# Designing a minibinder against Activator protein

The target was Activator protein from Betaproteobacteria.

Target sequence: MPFTASGPATVSKAGIPIGCTVVFTGTIDGAGKLLITSASFSGSALCKVIKANASVTSPWSGQVDSPIQLTLDNVSVNVSAPFVGGQCGPSKVTAQIRESDGETIIGLNSITLSGGCSMTGALTTSPYMHISP

Starting binder: DDFYNFINVYMRMYERADEEQKEKIRNFLAEILELEAEEYEKFAEESKDDERASRWYRRMARVMRKFAEVLRNTTDDKKIKEVYNEFKRAYN

Modelled complex:
């Protein structure tokens, strides 16, 4: 079924942070398998230099591992800035997931991507996902 | 502020750069400043009910566009430093 996850996120490359609003778009199934087919970054002009390479043909894949953990694979973005920018990932990362009264939150806690990159964020899903027994 | 820090990083690199690198930095910064000015102009329109905020956004956009224009039209490092100092003053 279709899902989105949106909220504030900071992408850091070579120690230089860029704070944005991020939207992941994709699907989730009944077994907790995610496919993220689009990721967009908005906010200041700096967010326009960040391009995710999630697509229908090359999605980021995910698995809800437990009530508190989500694994994402093939995560990658490009930072189109001369000298200090470049490719982040593709990488496999561990994120947090939690339920909070009517909301499901995906937490990115300084997840590390190859290329000297990290990402921190808190993304609310739509629809709400009940992940606790 | 992430945008301000980003501009400062590139201006420090500019001071140490050779002419080929300086050209790349000038072009990149001009583009980013124009895009940010465009975002501030949108913010000013969206904030029309708050005249003080709207006017501040429009002023910052004008300074960013002036900085970009200088970066696009000159290689004179004194002129570039002058408009960079103006940008820093307005941002702070």
């Amino acid at each position: 079924m279709p899902f989105t996850a949106s909220g504030p996120a900071t992408v850091s490359k070579a120690g230089i942070p860029i704070g944005c609003t991020v939207v992941f778009t994709g699907t989730i199934d009944g077994a907790g398998k995610l496919l993220i087919t689009s990721a967009s970054f908005s906010g200041s002009a700096l967010c326009k230099v960040i391009k995710a390479n999630a697509s229908v043909t090359s999605p980021w894949s995910g698995q809800v591992d437990s009530p508190i953990q989500l694994t994402l694979d093939n995560v990658s973005v490009n930072v189109s800035a001369p000298f200090v920018g470049g490719q982040c990932g593709p990488s496999k990362v561990t994120a947090q997931i939690r339920e909070s009264d009517g909301e499901t939150i995906i937490g990115l806690n300084s997840i590390t991507l190859s290329g000297g990159c990290s990402m921190t964020g808190a993304l609310t899903t739509s629809p709400y996902m009940h992940i606790s027994p | 502020d992430d945008f301000y820090n980003f501009i400062n990083v590139y201006m420090r690199m500019y001071e140490r750069a050779d002419e080929e690198q300086k050209e790349k930095i000038r072009n990149f910064l001009a583009e980013i400043l124009e895009l940010e000015a465009e975002e501030y102009e949108k913010f000013a329109e969206e904030s029309k009910d708050d005249e003080r905020a709207s006017r501040w956004y429009r002023r910052m956009a004008r300074v960013m566009r002036k900085f970009a224009e200088v970066l696009r039209n000159t290689t004179d490092d004194k002129k570039i430093k002058e408009v960079y100092n103006e940008f820093k003053r307005a941002y702070n």

All structures and binding effects here are computed estimates and would need confirming by experiment.

## The binder's second helix

Trial 1 combined F28Y with I80V. Binder F28 had rested against target V49, A81 and P82, while I80, in helix 4, had no stable contact. The predicted effect on binding was positive, and this variant became the template, the best design so far, on which new mutations were made. Y28 kept the A81 and P82 contacts and hydrogen-bonded to the target's S80 backbone. Its added hydroxyl probably explained the gain, though I80V was not tested separately.

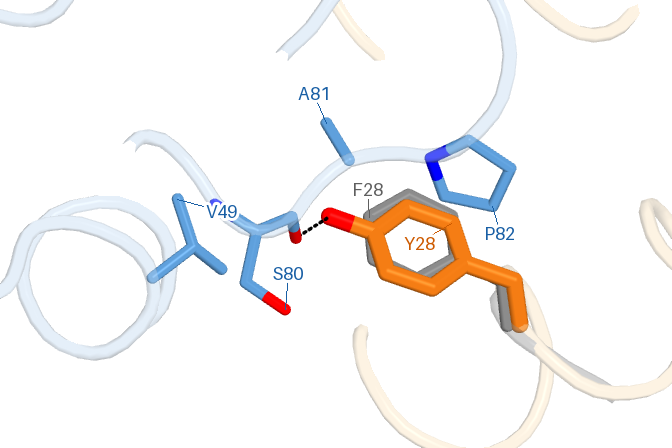
F28Y beside target V49, S80, A81 and P82, with the old side chain gray, the new one orange and target residues blue. In every panel, a dashed line is a polar contact in that particular model; the description keeps to bonds found in a majority of the models.

Trial 2 paired L35D with D49G. Binder L35 had grazed target A45 and K48; D49, in a loop, had no lasting contact. Versus the template, the variant was probably a much weaker binder. D35 formed a salt bridge with K48, but binder E39 lost its own, and Y28 lost its hydrogen bond. The new charge may have merely displaced an existing interaction.

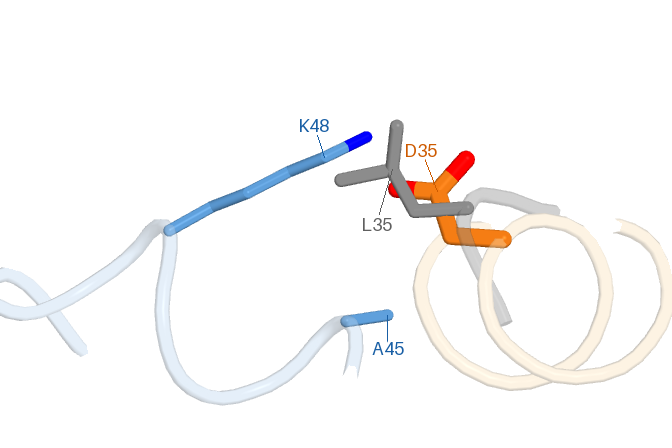
L35D near target A45 and K48.

## The aromatic face of helix 1

Trial 3 introduced F6K and Y10Q. Binder F6 had packed against target I16 and L46, while Y10 had touched target P82 and V84 and hydrogen-bonded to the P82 backbone. The variant was expected to bind far less avidly than the template. No reliable bound arrangement emerged, plausibly because two polar side chains now faced a greasy surface.

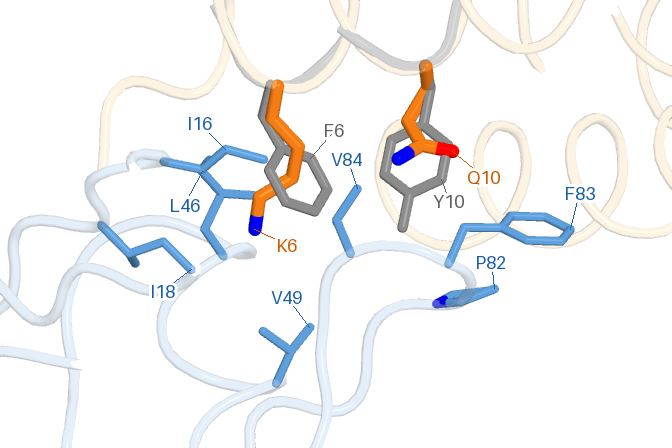
F6K and Y10Q overlaid on the template's pose, near target I16, L46, P82 and V84.

Trial 4 made F3L and Y10L, replacing the binder rings that met target L46 and P82/V84, respectively. The modelled effect was strongly negative. The binder could not be placed with confidence. Leucine is hydrophobic but lacks a ring's reach and tyrosine's hydroxyl, so greasiness alone seemed insufficient.

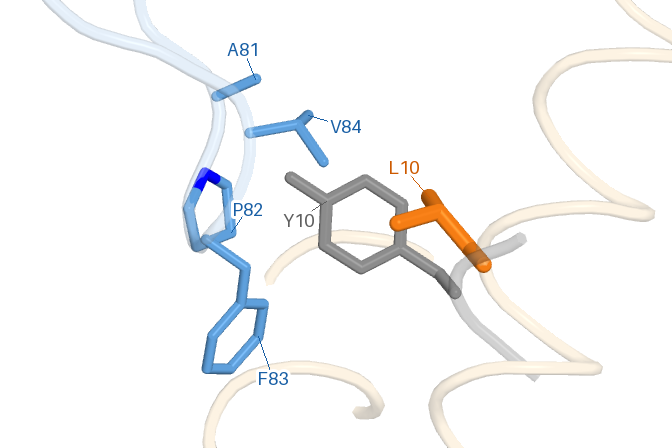
Y10L near target A81, P82, F83 and V84.

Trial 5 combined F3W with E36Y. Binder F3 had touched target L46, and E36 had packed on target A45 and hydrogen-bonded to its backbone. This variant was probably a weaker binder than the template. Y36 lay along target S44 to L46, hydrogen-bonding to S44 and the L46 backbone, and binder E39 moved from K48 to S44 and A45. W3, however, only brushed L46, a loss the new contacts perhaps could not offset.

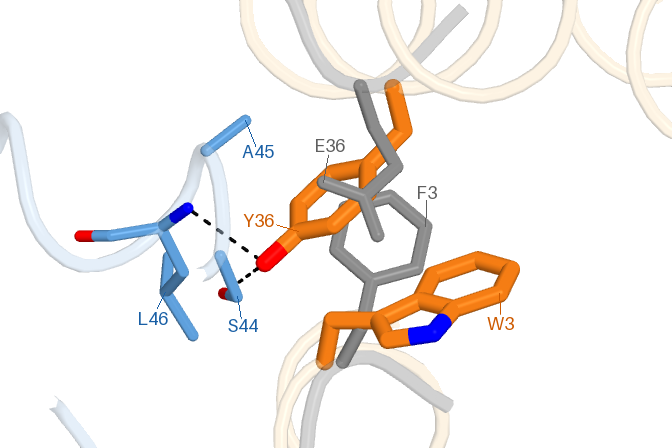
E36Y and F3W beside target S44, A45 and L46.

## Around target P82, F83 and V84

Trial 6 paired Y10D with M13L, changing the binder's hydrogen-bond donor to target P82 and a methionine resting on target V84. The variant was predicted to bind far less avidly. Its placement was uncertain. Aspartate is short, charged and normally unable to donate that bond, making it the likelier cause.

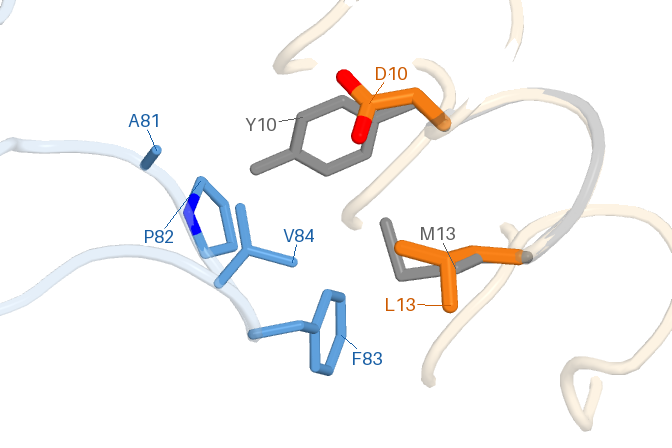
Y10D and M13L overlaid on the template's pose, near target P82, F83 and V84.

Trial 7 made Q21R and E39H in helix 2. Binder Q21 had leaned on target F83, and E39 had formed the salt bridge with target K48. The computed effect was about neutral, so the template stayed. R21 still met F83, while H39 touched target G43 and S44 and hydrogen-bonded to the G43 backbone. The salt bridge appeared replaceable.

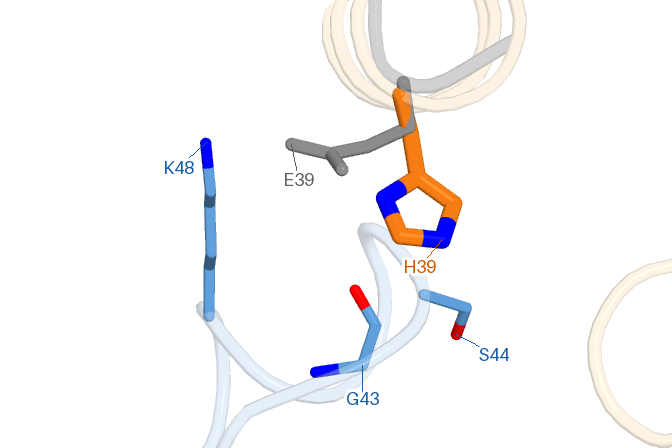
E39H near target G43, S44 and K48.

Trial 8 combined Y10S with the reversion Y28F, altering the binder tyrosines that bonded to the target backbone at P82 and S80. Against the template, this was probably a far weaker binder. F28 resumed its original packing, but S10 only skimmed target F83, and binder M13, Q21 and K24 lost their contacts. Serine's hydroxyl probably sat too close to the helix to replace tyrosine's.

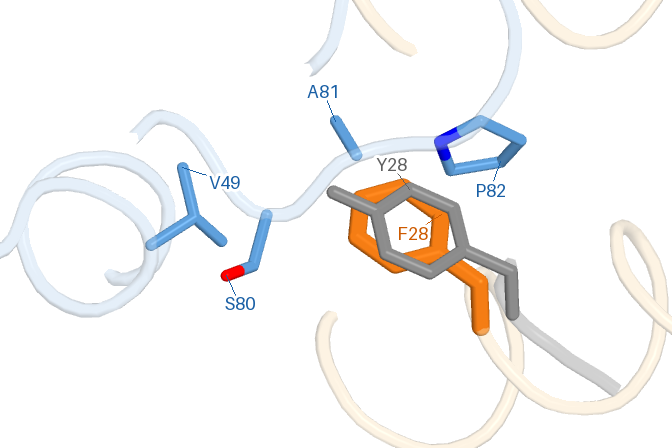
Y28F beside target V49, S80, A81 and P82.

Trial 9 introduced F6Q and Y10W where the binder's rings had covered target I16/L46 and P82/V84. The variant was expected to bind much less avidly. Q6 kept L46 and hydrogen-bonded to the target's P17 backbone, but left I16. W10 spread across A81 to V84 without bonding to P82. Binder L35 gained packing on target A45, yet M13 lost V84 and Y28 its hydrogen bond, suggesting that the bulkier ring shifted the fit.

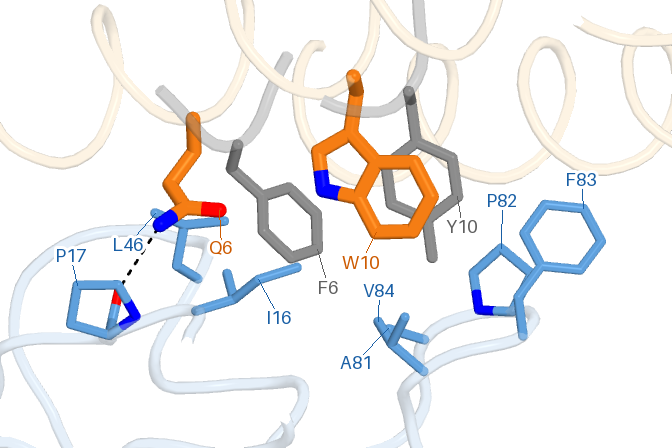
Y10W and F6Q near target I16, P17, L46 and A81 to V84.

Trial 10 replaced the same two rings, with the same target contacts at stake, through F6L and Y10K. The predicted effect was strongly negative. No dependable complex was obtained. Leucine likely covered less surface, while lysine brought charge to a nonpolar patch.

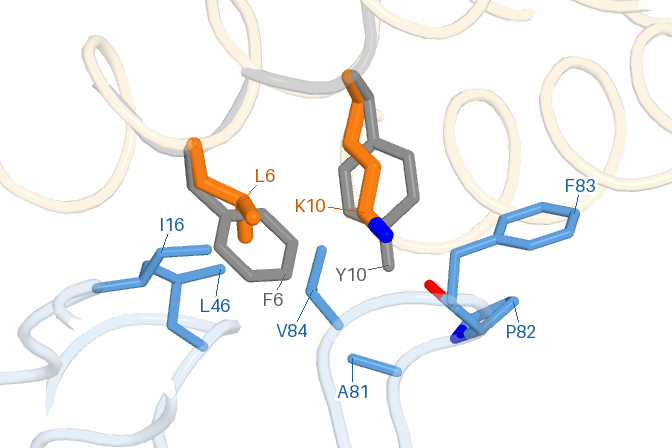
Y10K and F6L overlaid on the template's pose, near target I16, L46, P82 and V84.

Trial 11 made Y28M and L35I, changing the binder's link to the target S80 backbone and its light contact with A45 and K48. The variant was probably weaker than the template. M28 still packed on target A81 and P82, and I35 sat against A45 and K48, but the S80 bond was gone. Binder Y10 lost V84, E39 lost its salt bridge, and K24 slid from F83 to P82. Packing apparently could not replace the hydroxyl.

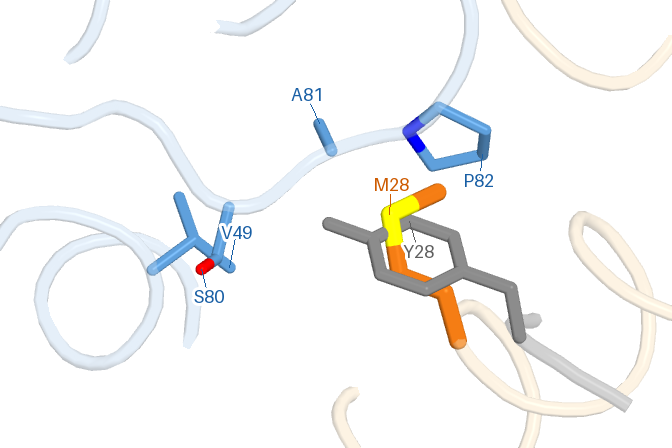
Y28M beside target V49, S80, A81 and P82.

## The patch around target I16 and L46

Trial 12 paired F3L with M13T, at binder positions touching target L46 and V84. The variant was predicted to bind far less avidly, and its docking was unresolved. Shortening both side chains may have loosened helix 1 at two points, even with F6 and Y10 intact.

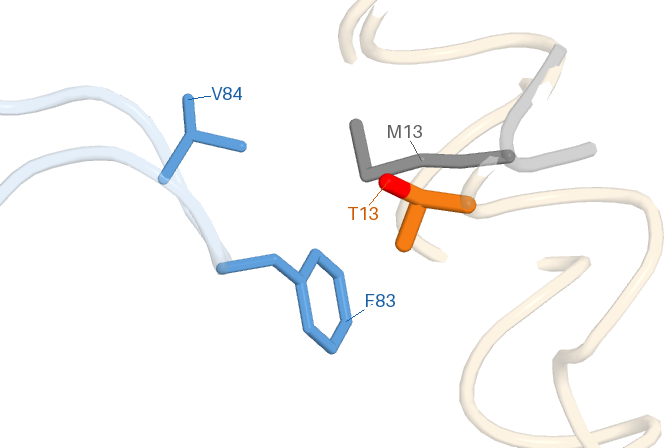
M13T near target F83 and V84.

Trial 13 combined F6N with L35P. Binder F6 had covered target I16 and L46, and L35 had lightly met A45 and K48. The modelled effect was negative. N6 kept L46 and bonded to the target's P17 backbone, while P35 packed on A45. The I16 contact, Y28's hydrogen bond and E39's salt bridge disappeared. Either the missing ring or proline's strain on helix 2 could have been responsible.

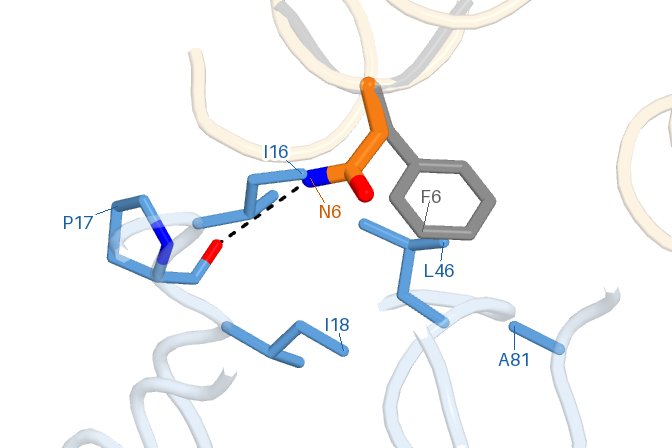
F6N near target I16, P17, I18 and L46.

Trial 14 introduced F6S and E39G, at the binder's contacts with target I16/L46 and K48. Versus the template, it was probably a much weaker binder. No convincing bound position was found. Serine likely left the hydrophobic patch uncovered, and glycine may have destabilized helix 2.

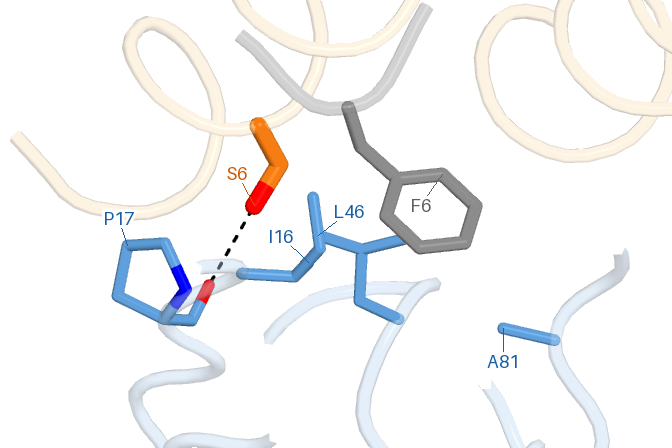
F6S near target I16, P17 and L46.

## The edges of the binding face

Trial 15 made M13L and E31D. Binder M13 had rested on target V84, while E31 had no persistent contact. The variant was expected to bind about as avidly as the template, which was retained. L13 brushed target F83 and V84, and D31 stayed uninvolved. Leucine's apparent tolerance here pointed to Y10D as the main problem in trial 6.

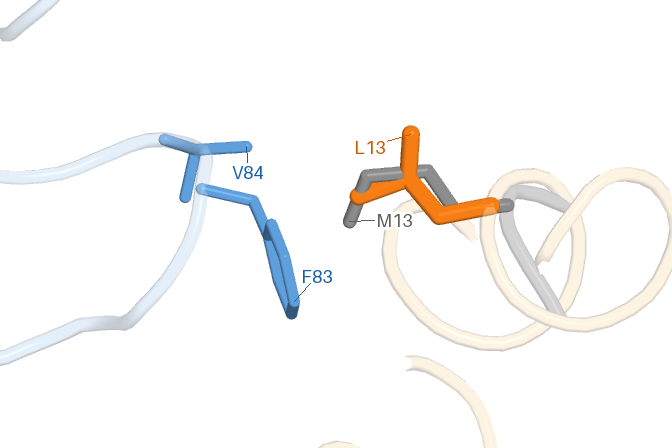
M13L beside target F83 and V84.

Trial 16 paired D2L with Y10I. Binder D2 had touched target P17 and hydrogen-bonded to the G19 backbone, while Y10 had bonded to P82. The computed effect was strongly negative. The complex was poorly defined, plausibly because neither new side chain could form a hydrogen bond.

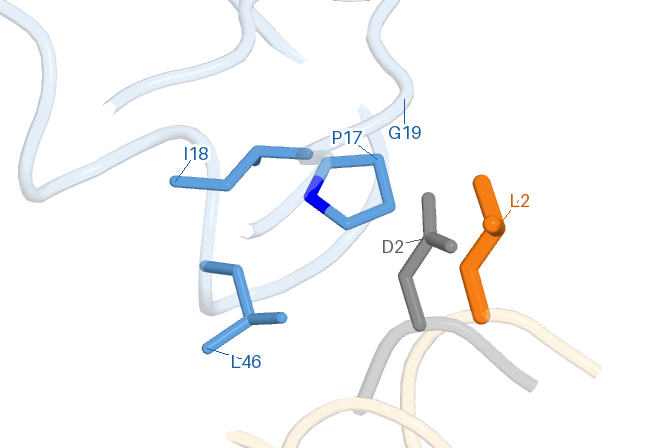
D2L near target P17, I18, G19 and L46.

Trial 17 combined F6W with Y10L, at the binder's contacts with target I16/L46 and P82/V84. This was probably a far weaker binder than the template. Again no trustworthy arrangement emerged. Tryptophan may have crowded its site, but Y10L, shared with trial 4, could have accounted for the loss.

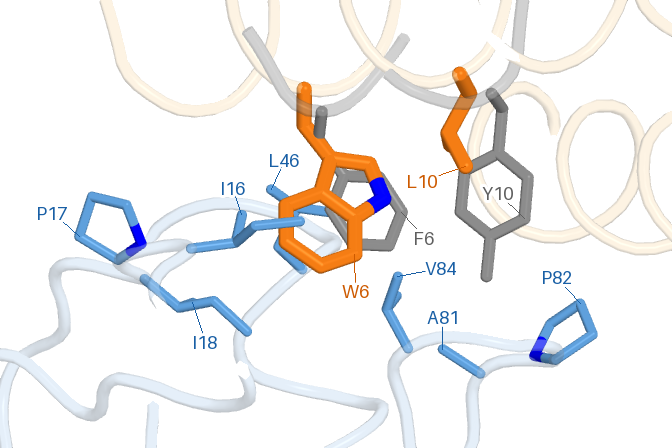
F6W and Y10L near target I16, L46, P82 and V84.

Trial 18 made K24T and E39L. Binder K24 had lain against target F83, and E39 had paired with target K48. The variant was predicted to bind more avidly and became the template. T24 touched both P82 and F83, and L39 packed on target S44, while Y10 lost its P82 packing but kept the hydrogen bond. Compact, uncharged side chains may have suited these loops, though neither mutation was isolated.

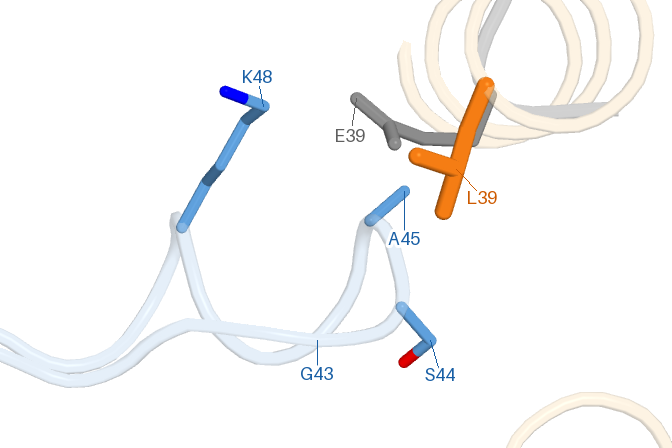
E39L near target G43, S44, A45 and K48.

## What the target wants

The best design came from trial 18. It carried K24T, F28Y, E39L and I80V, and was predicted to bind far better than the starting binder, with a confidently modelled interface.

Final binder: DDFYNFINVYMRMYERADEEQKETIRNYLAEILELEAELYEKFAEESKDDERASRWYRRMARVMRKFAEVLRNTTDDKKVKEVYNEFKRAYN

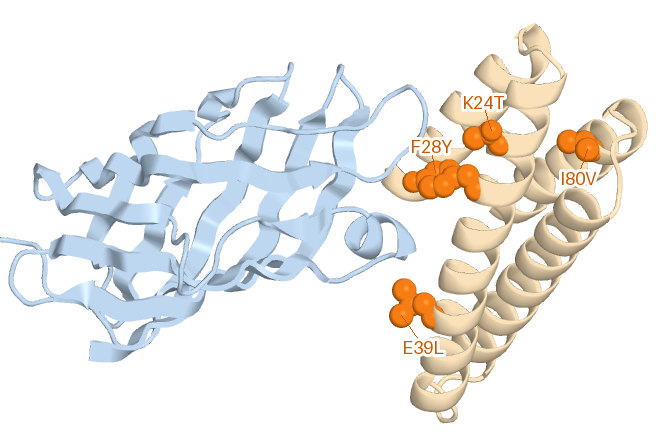
The final complex, with the target pale blue, the binder pale orange and the changed side chains as orange spheres.

The predictions favored tyrosines at binder positions 10 and 28, whose rings lay against the target's S80–V84 loop and whose hydroxyls reached its backbone. They also favored phenylalanines at 3 and 6 over target L46 and I16. Every variant altering one of these four fared worse than its template, although each carried a second mutation.

Around that core, the preferred binder kept D2 and E36 bonded to the target backbone at G19 and A45, methionine or leucine at 13 near V84, and Q21, T24 and I25 against F83. It had leucines at 35 and 39, and a salt bridge to target K48 appeared unnecessary. The predictions argued against small or charged replacements for the core rings, enlarging them to tryptophan, and gaining new contacts at the cost of the tyrosines' hydrogen bonds.